Reshaping a nanobody against a Bacteroidota cytoplasmic protein

The starting design was a 118-residue nanobody (VHH) that lay across a mostly helical, largely hydrophobic face of a cytoplasmic protein from Bacteroidota, possibly one domain of it. All structures and outcomes here were computed, so they are plausible predictions that no measurement has confirmed.

Target sequence: MEELHPEILKEICQVEMPFGKYKGTILADLPISYLEWFHRQGMPKGKLGMQLSTIYEIKLNGLMDLLAPIRGKVREEKMKRKVYRF

Starting nanobody: EVQLQESGGGLVQAGGSLRLSCAASGSLTNPLFMGWYRQAPGKQREVVAVIYGDGSLYYVDSVKGRFTISRDNAKNTVYLQMNSLKPEDTAVYYCNVLRVPGRPTVEWGKGTLVTVSS

This is the structural model for those sequences.
Amino acid sequence: MEELHPEILKEICQVEMPFGKYKGTILADLPISYLEWFHRQGMPKGKLGMQLSTIYEIKLNGLMDLLAPIRGKVREEKMKRKVYRF
Amino acid sequence: EVQLQESGGGLVQAGGSLRLSCAASGSLTNPLFMGWYRQAPGKQREVVAVIYGDGSLYYVDSVKGRFTISRDNAKNTVYLQMNSLKPEDTAVYYCNVLRVPGRPTVEWGKGTLVTVSS
Repeated sequence: MEELHPEILKEICQVEMPFGKYKGTILADLPISYLEWFHRQGMPKGKLGMQLSTIYEIKLNGLMDLLAPIRGKVREEKMKRKVYRF
Repeated sequence: EVQLQESGGGLVQAGGSLRLSCAASGSLTNPLFMGWYRQAPGKQREVVAVIYGDGSLYYVDSVKGRFTISRDNAKNTVYLQMNSLKPEDTAVYYCNVLRVPGRPTVEWGKGTLVTVSS
């Protein structure tokens, strides 16, 4: 009964697909056709399945623009870490 | 299941204000986002304003400073305060939510018409 993590929108913008044809691709960048394949087969269990289901629903409804500010924030955080890591 | 109902649309003169409301029926405790979209005749639907689960806000550039999104969690209602309205704001306004109990699902309202006359 535990619900989705509040940070799932951030996660789909930075987590990479861990296997398959699109291994290494940020989940938000996965093609809708690939996500539809998972939809028909059944999503993976656990966190990845919730992440894929979330991005599938966003893309299906044409809502990718909502992710733009989140992607900017993720990019900024990445640049901060690079500066601190000498 | 959640159903959304928009209200507050109508005819207003340029420079005027309207307050849209979007009431959710059913249990809606932790949406990933709630937002307002609009669609003018012959155009694609566009995002207007979004409130995310962490309380952060997003506005399309054309409405920044004029529109304010807010939420009343006790009433399961999201609002869009629209000030300094312009004829180009004329559209059907839809609210939506991405809810997460169970399968992540986007729910859409039926829309409310806003007409801004010159």

Numbering is sequential along each chain and follows no antibody scheme. CDR1 set L32 against target L4, I8 and L9, and F33 against target L63 and L66. Two CDR2 tyrosines covered the area around target P69 and I70. CDR3 ran along the target helix from M50 to N61, while framework Y37 and W108 met target L63.

The first step was P101L, at a CDR3 proline with no lasting target contact. The swap brought a predicted improvement in binding and became the running best. The leucine only grazed target M1, while binder R103 traded a hydrogen bond to target H39 for a salt bridge with E57. Removing the rigid proline may have let the loop settle differently.

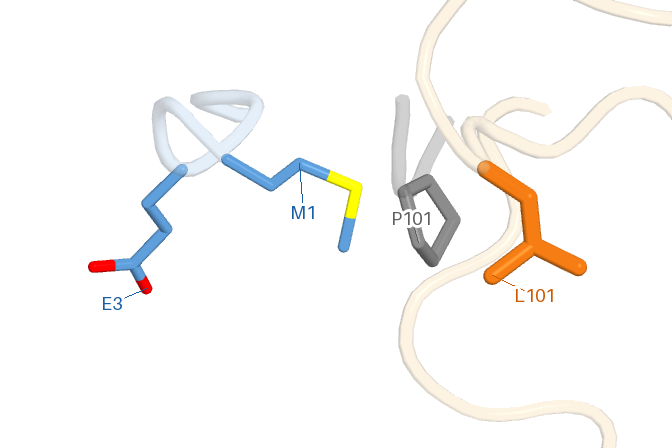
P101L is shown with the old side chain in gray, the new one in orange, and target M1 and E3 in blue. Dashes in these pictures mark polar contacts in a single prediction; a bond that most other predictions lack is treated as absent in the text.

F33E replaced the CDR1 ring that rested on target L63 and L66. Against the running best, it likely lost heavily on binding, and it was dropped. No reliable bound arrangement emerged, plausibly because burying a charge among leucines is costly.

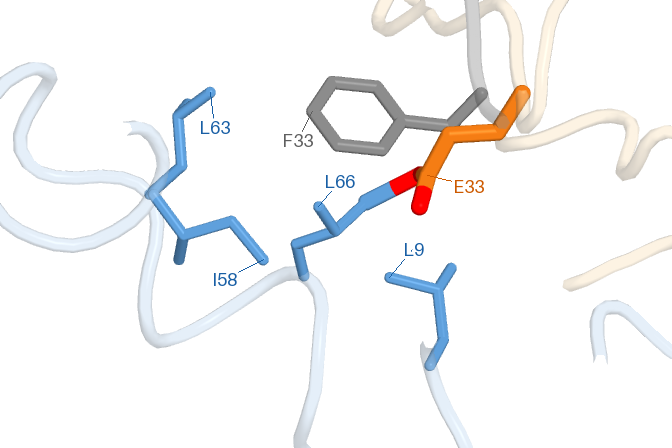
F33E is shown with target L9, I58, L63 and L66.

Y52N changed a CDR2 tyrosine that touched target L9 and I70 and hydrogen-bonded to the L66 backbone. The change sharply decreased predicted affinity, so tyrosine stayed. Asparagine scarcely reached target L9, binder L32 lost that same leucine, and binder V106 lost its hold on target E57. The tyrosine's reach probably helped seat the whole nanobody.

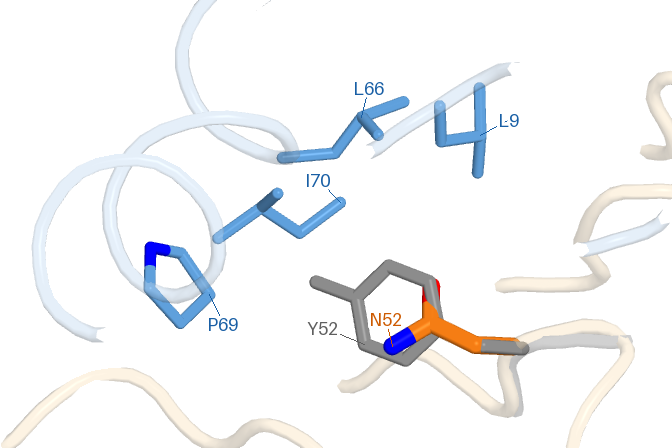
Y52N is shown with target L9, L66, P69 and I70.

T105S trimmed a CDR3 threonine that brushed target E57. The model suggested that affinity stayed about where it was, and the swap was not kept. Serine made the same light contact, so the methyl group seemed dispensable. New contacts from binder Y37 and V50 to target L66 brought no evident benefit.

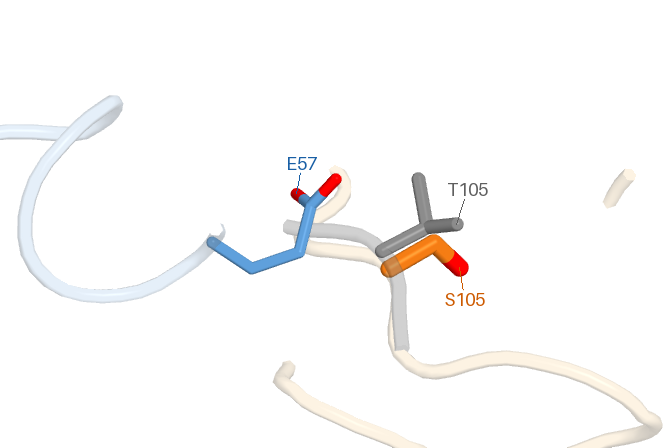
T105S is shown with target E57.

G102A added a methyl group to a CDR3 glycine that lightly met target M50. Relative to the running best, it made a roughly equivalent binder in the prediction, and glycine stayed. Alanine found no steady partner, which suggested room for a small side chain but nothing to grip.

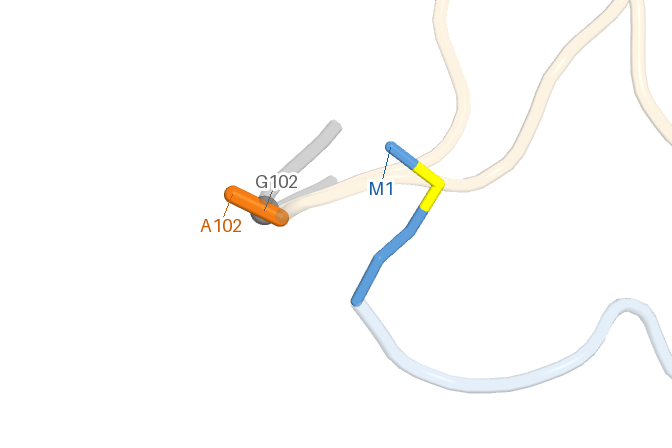
G102A is shown with target M1.

F33W enlarged the ring lying against target L63 and L66. The result was no clear shift in predicted binding, and phenylalanine was retained. Tryptophan also reached target L9 and I58, and binder Y37, V47 and V50 closed on target L66. The hydrophobic patch apparently accepted either aromatic, though the contacts did not explain why wider coverage earned nothing.

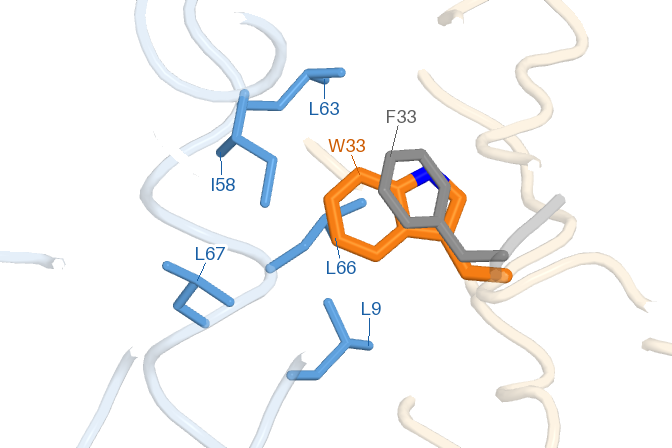
F33W is shown with target L9, I58, L63, L66 and L67.

V106S altered a CDR3 valine that nestled against target E57, N61 and L63, with its backbone hydrogen-bonded to E57. Against the running best, it likely lost on binding by a wide margin and was discarded. Serine kept the backbone bond and the E57 and N61 contacts but left L63. New packing elsewhere, including binder N96 on target L63, did not compensate. The site probably needed more bulk than serine offered.

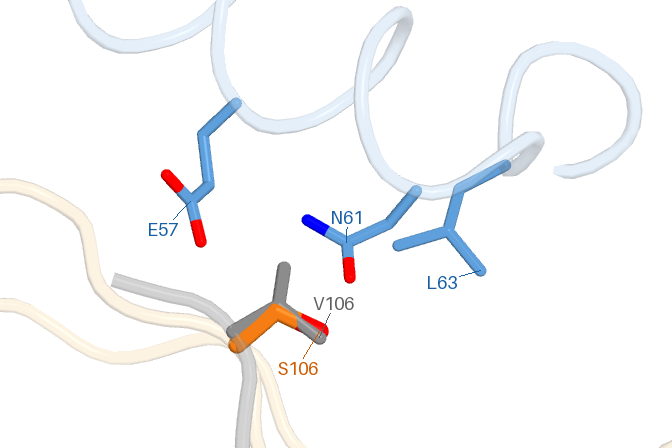
V106S is shown with target E57, N61 and L63.

V100I lengthened a CDR3 valine that leaned on target L4. The change increased computed affinity and joined P101L in the running best. Isoleucine lay against target H5, I8 and M50 instead, and its extra carbon probably filled the space between them better. The gain came despite losing the salt bridge from binder R103 to target E57.

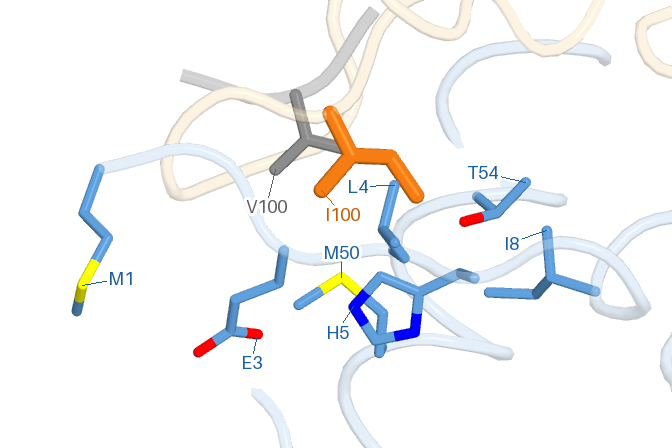
V100I is shown with target residues including L4, H5, I8 and M50.

N30H+N96I+I100N changed binder N30, which touched target L4, N96, which skimmed target L63, and I100, which met target H5, I8 and M50. The model put affinity lower than before, and the set was dropped. Histidine had no stable contact, I96 pressed on target L63, and N100 moved to target L4 and the E2 backbone. Losing the hydrophobic side chain at 100 was a plausible cause, but the swaps were not separated.

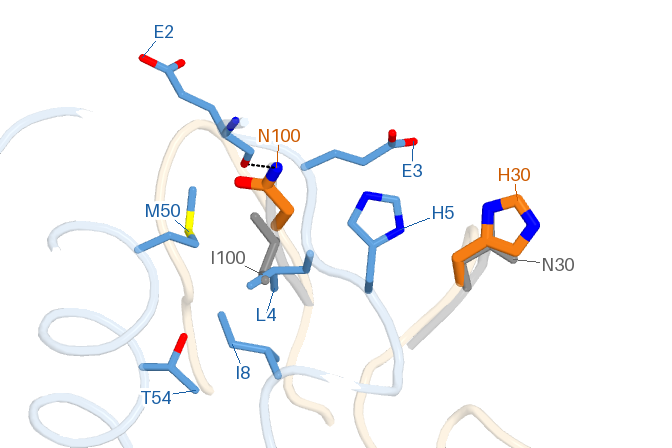
I100N and N30H are shown with target residues including E2, L4, H5, I8 and M50.

T105G removed the side chain that just reached target E57. It made a poorer predicted binder than the running best, so threonine remained. Glycine still grazed E57, but neighboring binder V106 lost its backbone hydrogen bond and packing there. Since serine had been tolerated, glycine's flexibility probably loosened this stretch of CDR3.

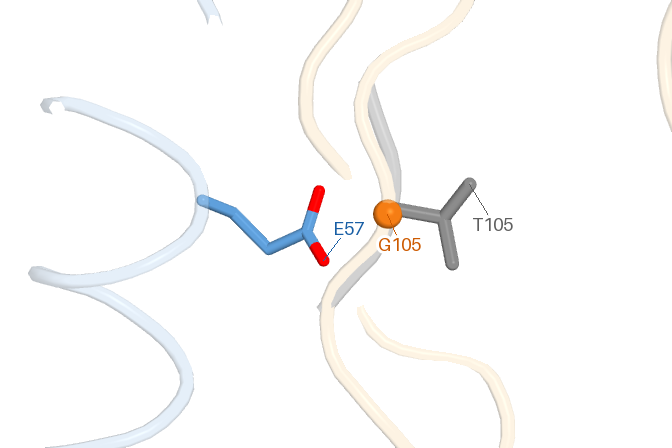
T105G is shown with target E57.

T29K+F33R+V106K replaced a threonine hydrogen-bonded to target E2, the ring on target L63 and L66, and the valine against target E57, N61 and L63. A steep decline in predicted binding followed, and none was kept. The nanobody could not be placed with confidence. Positive charges beside the target's leucines may have been responsible, although no single swap could be blamed.

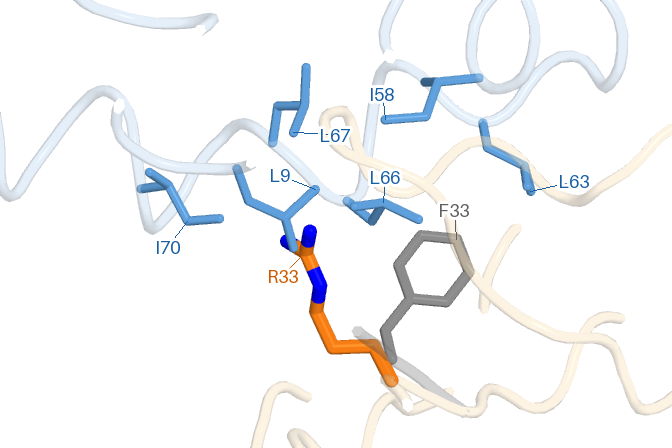
F33R is shown laid onto the earlier design's pose, with target residues including L9, I58, L63 and L66.

N30S shortened the CDR1 asparagine beside target L4. Against the running best, it likely tied on binding and was not adopted. The backbones of binder S30 and T29 bonded to target E2, while binder I100 gained a backbone bond and packing with target E3 but left I8. These gains and losses may have cancelled.

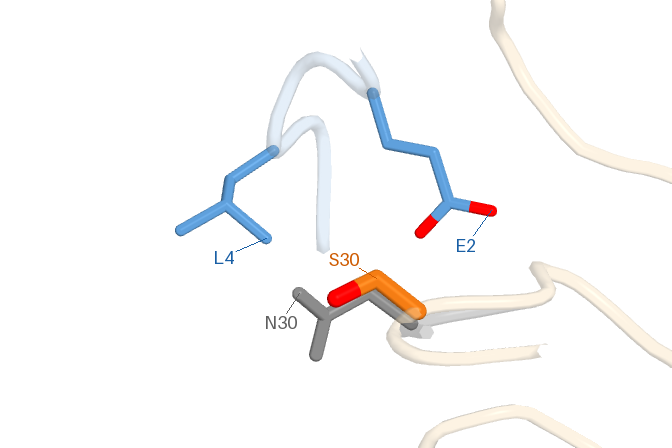
N30S is shown with target E2 and L4.

L32I+I100P+G102S changed the leucine on target I8 and L9, the isoleucine on target H5, I8 and M50, and the glycine near target M1 and M50. Together they greatly decreased modelled affinity and were set aside. I32 kept the leucine's partners, but P100 and S102 held nothing steadily, and binder L98 and P104 lost target I58 and M50, respectively. Proline may have distorted CDR3, though it was not tested alone.

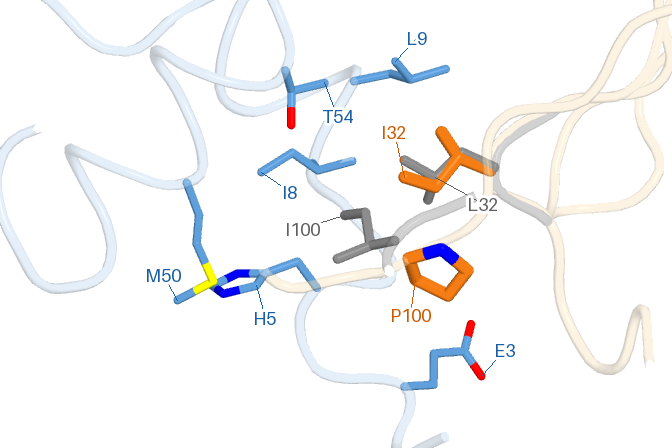
I100P and L32I are shown with target residues including H5, I8, L9 and M50.

Y58I+L98I+I100V replaced the tyrosine on target P69, the leucine on target I58, and the isoleucine on target H5, I8 and M50. The model suggested far lower affinity than before, and the running best stood. There was no trustworthy complex to inspect. Valine at 100 had supported a modelled interface earlier, which cast suspicion on the other swaps or on the combination.

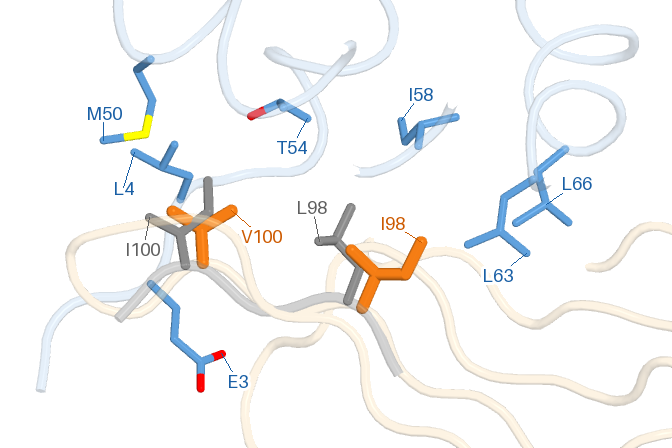
I100V and L98I are shown with target residues including L4, M50, T54 and I58.

L32W+S56T+N96S altered the leucine against target I8 and L9, a CDR2 serine with no regular partner, and the asparagine at the edge of target L63. Relative to the running best, this made a much poorer predicted binder and was rejected. W32 met target P6 and I8 but not L9, and binder I100 lost target H5 and I8. Contacts at 56 and 96 were unchanged, so crowding by tryptophan was a reasonable but unproven explanation.

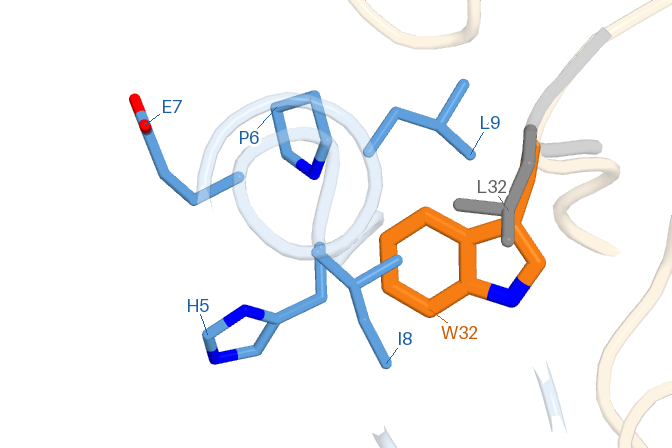
L32W is shown with target H5, P6, E7, I8 and L9.

N30W+N96I+V106T changed the asparagine on target L4, the asparagine skimming target L63, and the valine against target E57, N61 and L63. The set brought an improvement in predicted binding and became the running best. W30 covered target E3 and L4 and bonded through its backbone to E2, while I96 rested on target L63. T106 kept the backbone bond and added hydrogen bonds to target E57 and N61. Binder Y37 gained a hydrogen bond to target D65, although binder F33 left target L63 and binder I100 left target I8.

Like serine, threonine at 106 gave up target L63, but it preserved valine's branched shape, and I96 may have covered the gap. No swap could claim the gain alone, and N96I had also appeared in a losing set.

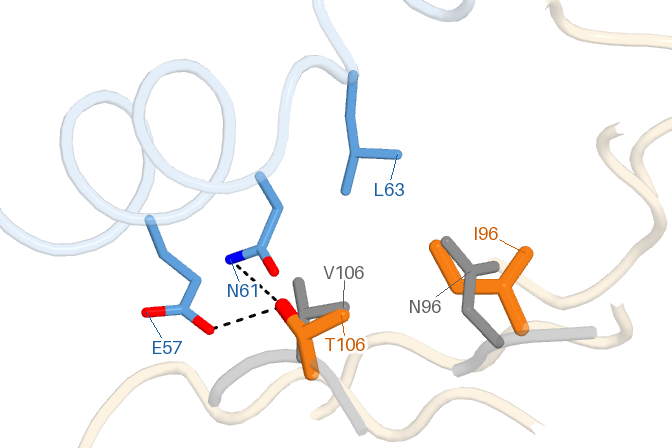
V106T and N96I are shown with target E57, N61 and L63.

L101H replaced the CDR3 leucine, which by then lay against target E2. Against the running best, it likely lost on binding, and leucine stayed. Histidine made no lasting contact, and binder T29 and R99 each lost a contact with target E2. Binder L32 also left target H5, although binder I100 regained target I8. Leucine probably helped hold the target's N-terminal segment in place.

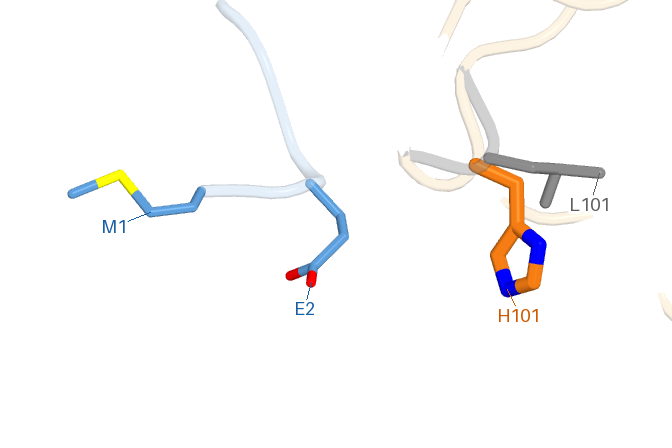
L101H is shown with target M1 and E2.

S27Q lengthened a CDR1 serine in faint contact with target E2. The change did not appreciably alter predicted affinity and was not carried forward. Glutamine's contact was just as faint, as might be expected at the rim of the interface.

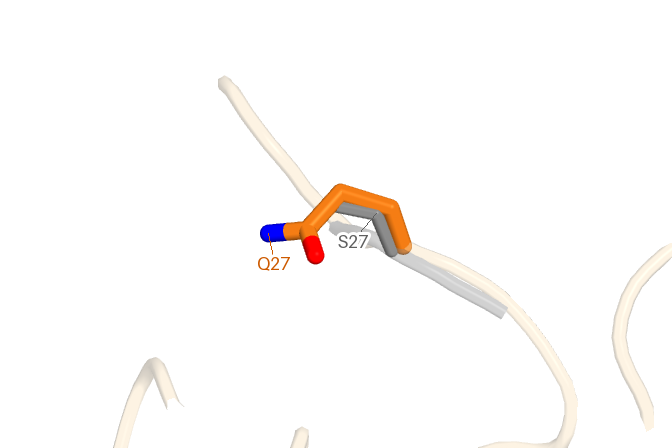
S27Q is shown with no target residue close enough to be drawn.

The best design overall was N30W+N96I+V100I+P101L+V106T. It was predicted to bind far better than the start, with a confidently modelled interface.

Final nanobody: EVQLQESGGGLVQAGGSLRLSCAASGSLTWPLFMGWYRQAPGKQREVVAVIYGDGSLYYVDSVKGRFTISRDNAKNTVYLQMNSLKPEDTAVYYCIVLRILGRPTTEWGKGTLVTVSS

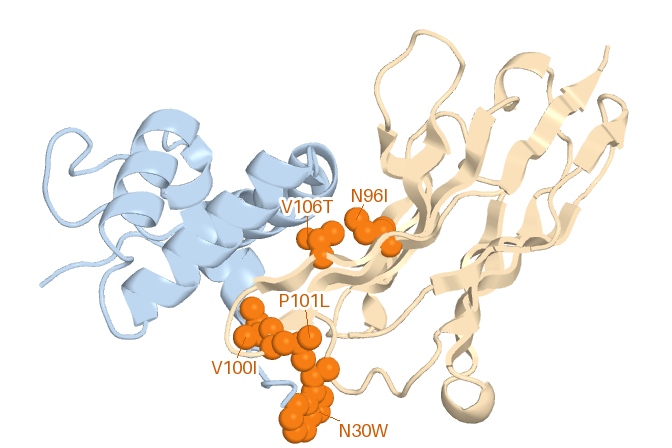
The whole final complex is shown with the target in pale blue, the binder in pale orange, and the side chains that differ from the start as orange spheres.

The predictions favored a hydrophobic center over target I8, L9, I58, L63 and L66. On the binder, that meant phenylalanine or tryptophan at 33 and tyrosine at 52, with its hydrogen bond to the target backbone. Leucines at 32 and 98, isoleucine at 96 and tyrosine at 58 completed this surface, though they were varied only in combinations. Along target E57 and N61, the better designs had branched valine or threonine at binder 106, next to threonine or serine at 105. Near the target's N terminus, the predictions favored isoleucine at 100 and leucine at 101, with tryptophan at 30 supported only as part of a set. The single swaps at binder 27 and 102 made little difference.

The predictions argued against charge at binder 33, a short polar residue at 52, serine at 106, glycine at 105 and histidine at 101. With less certainty, they also disfavored tryptophan at 32, lysine at 106, and asparagine or proline at 100.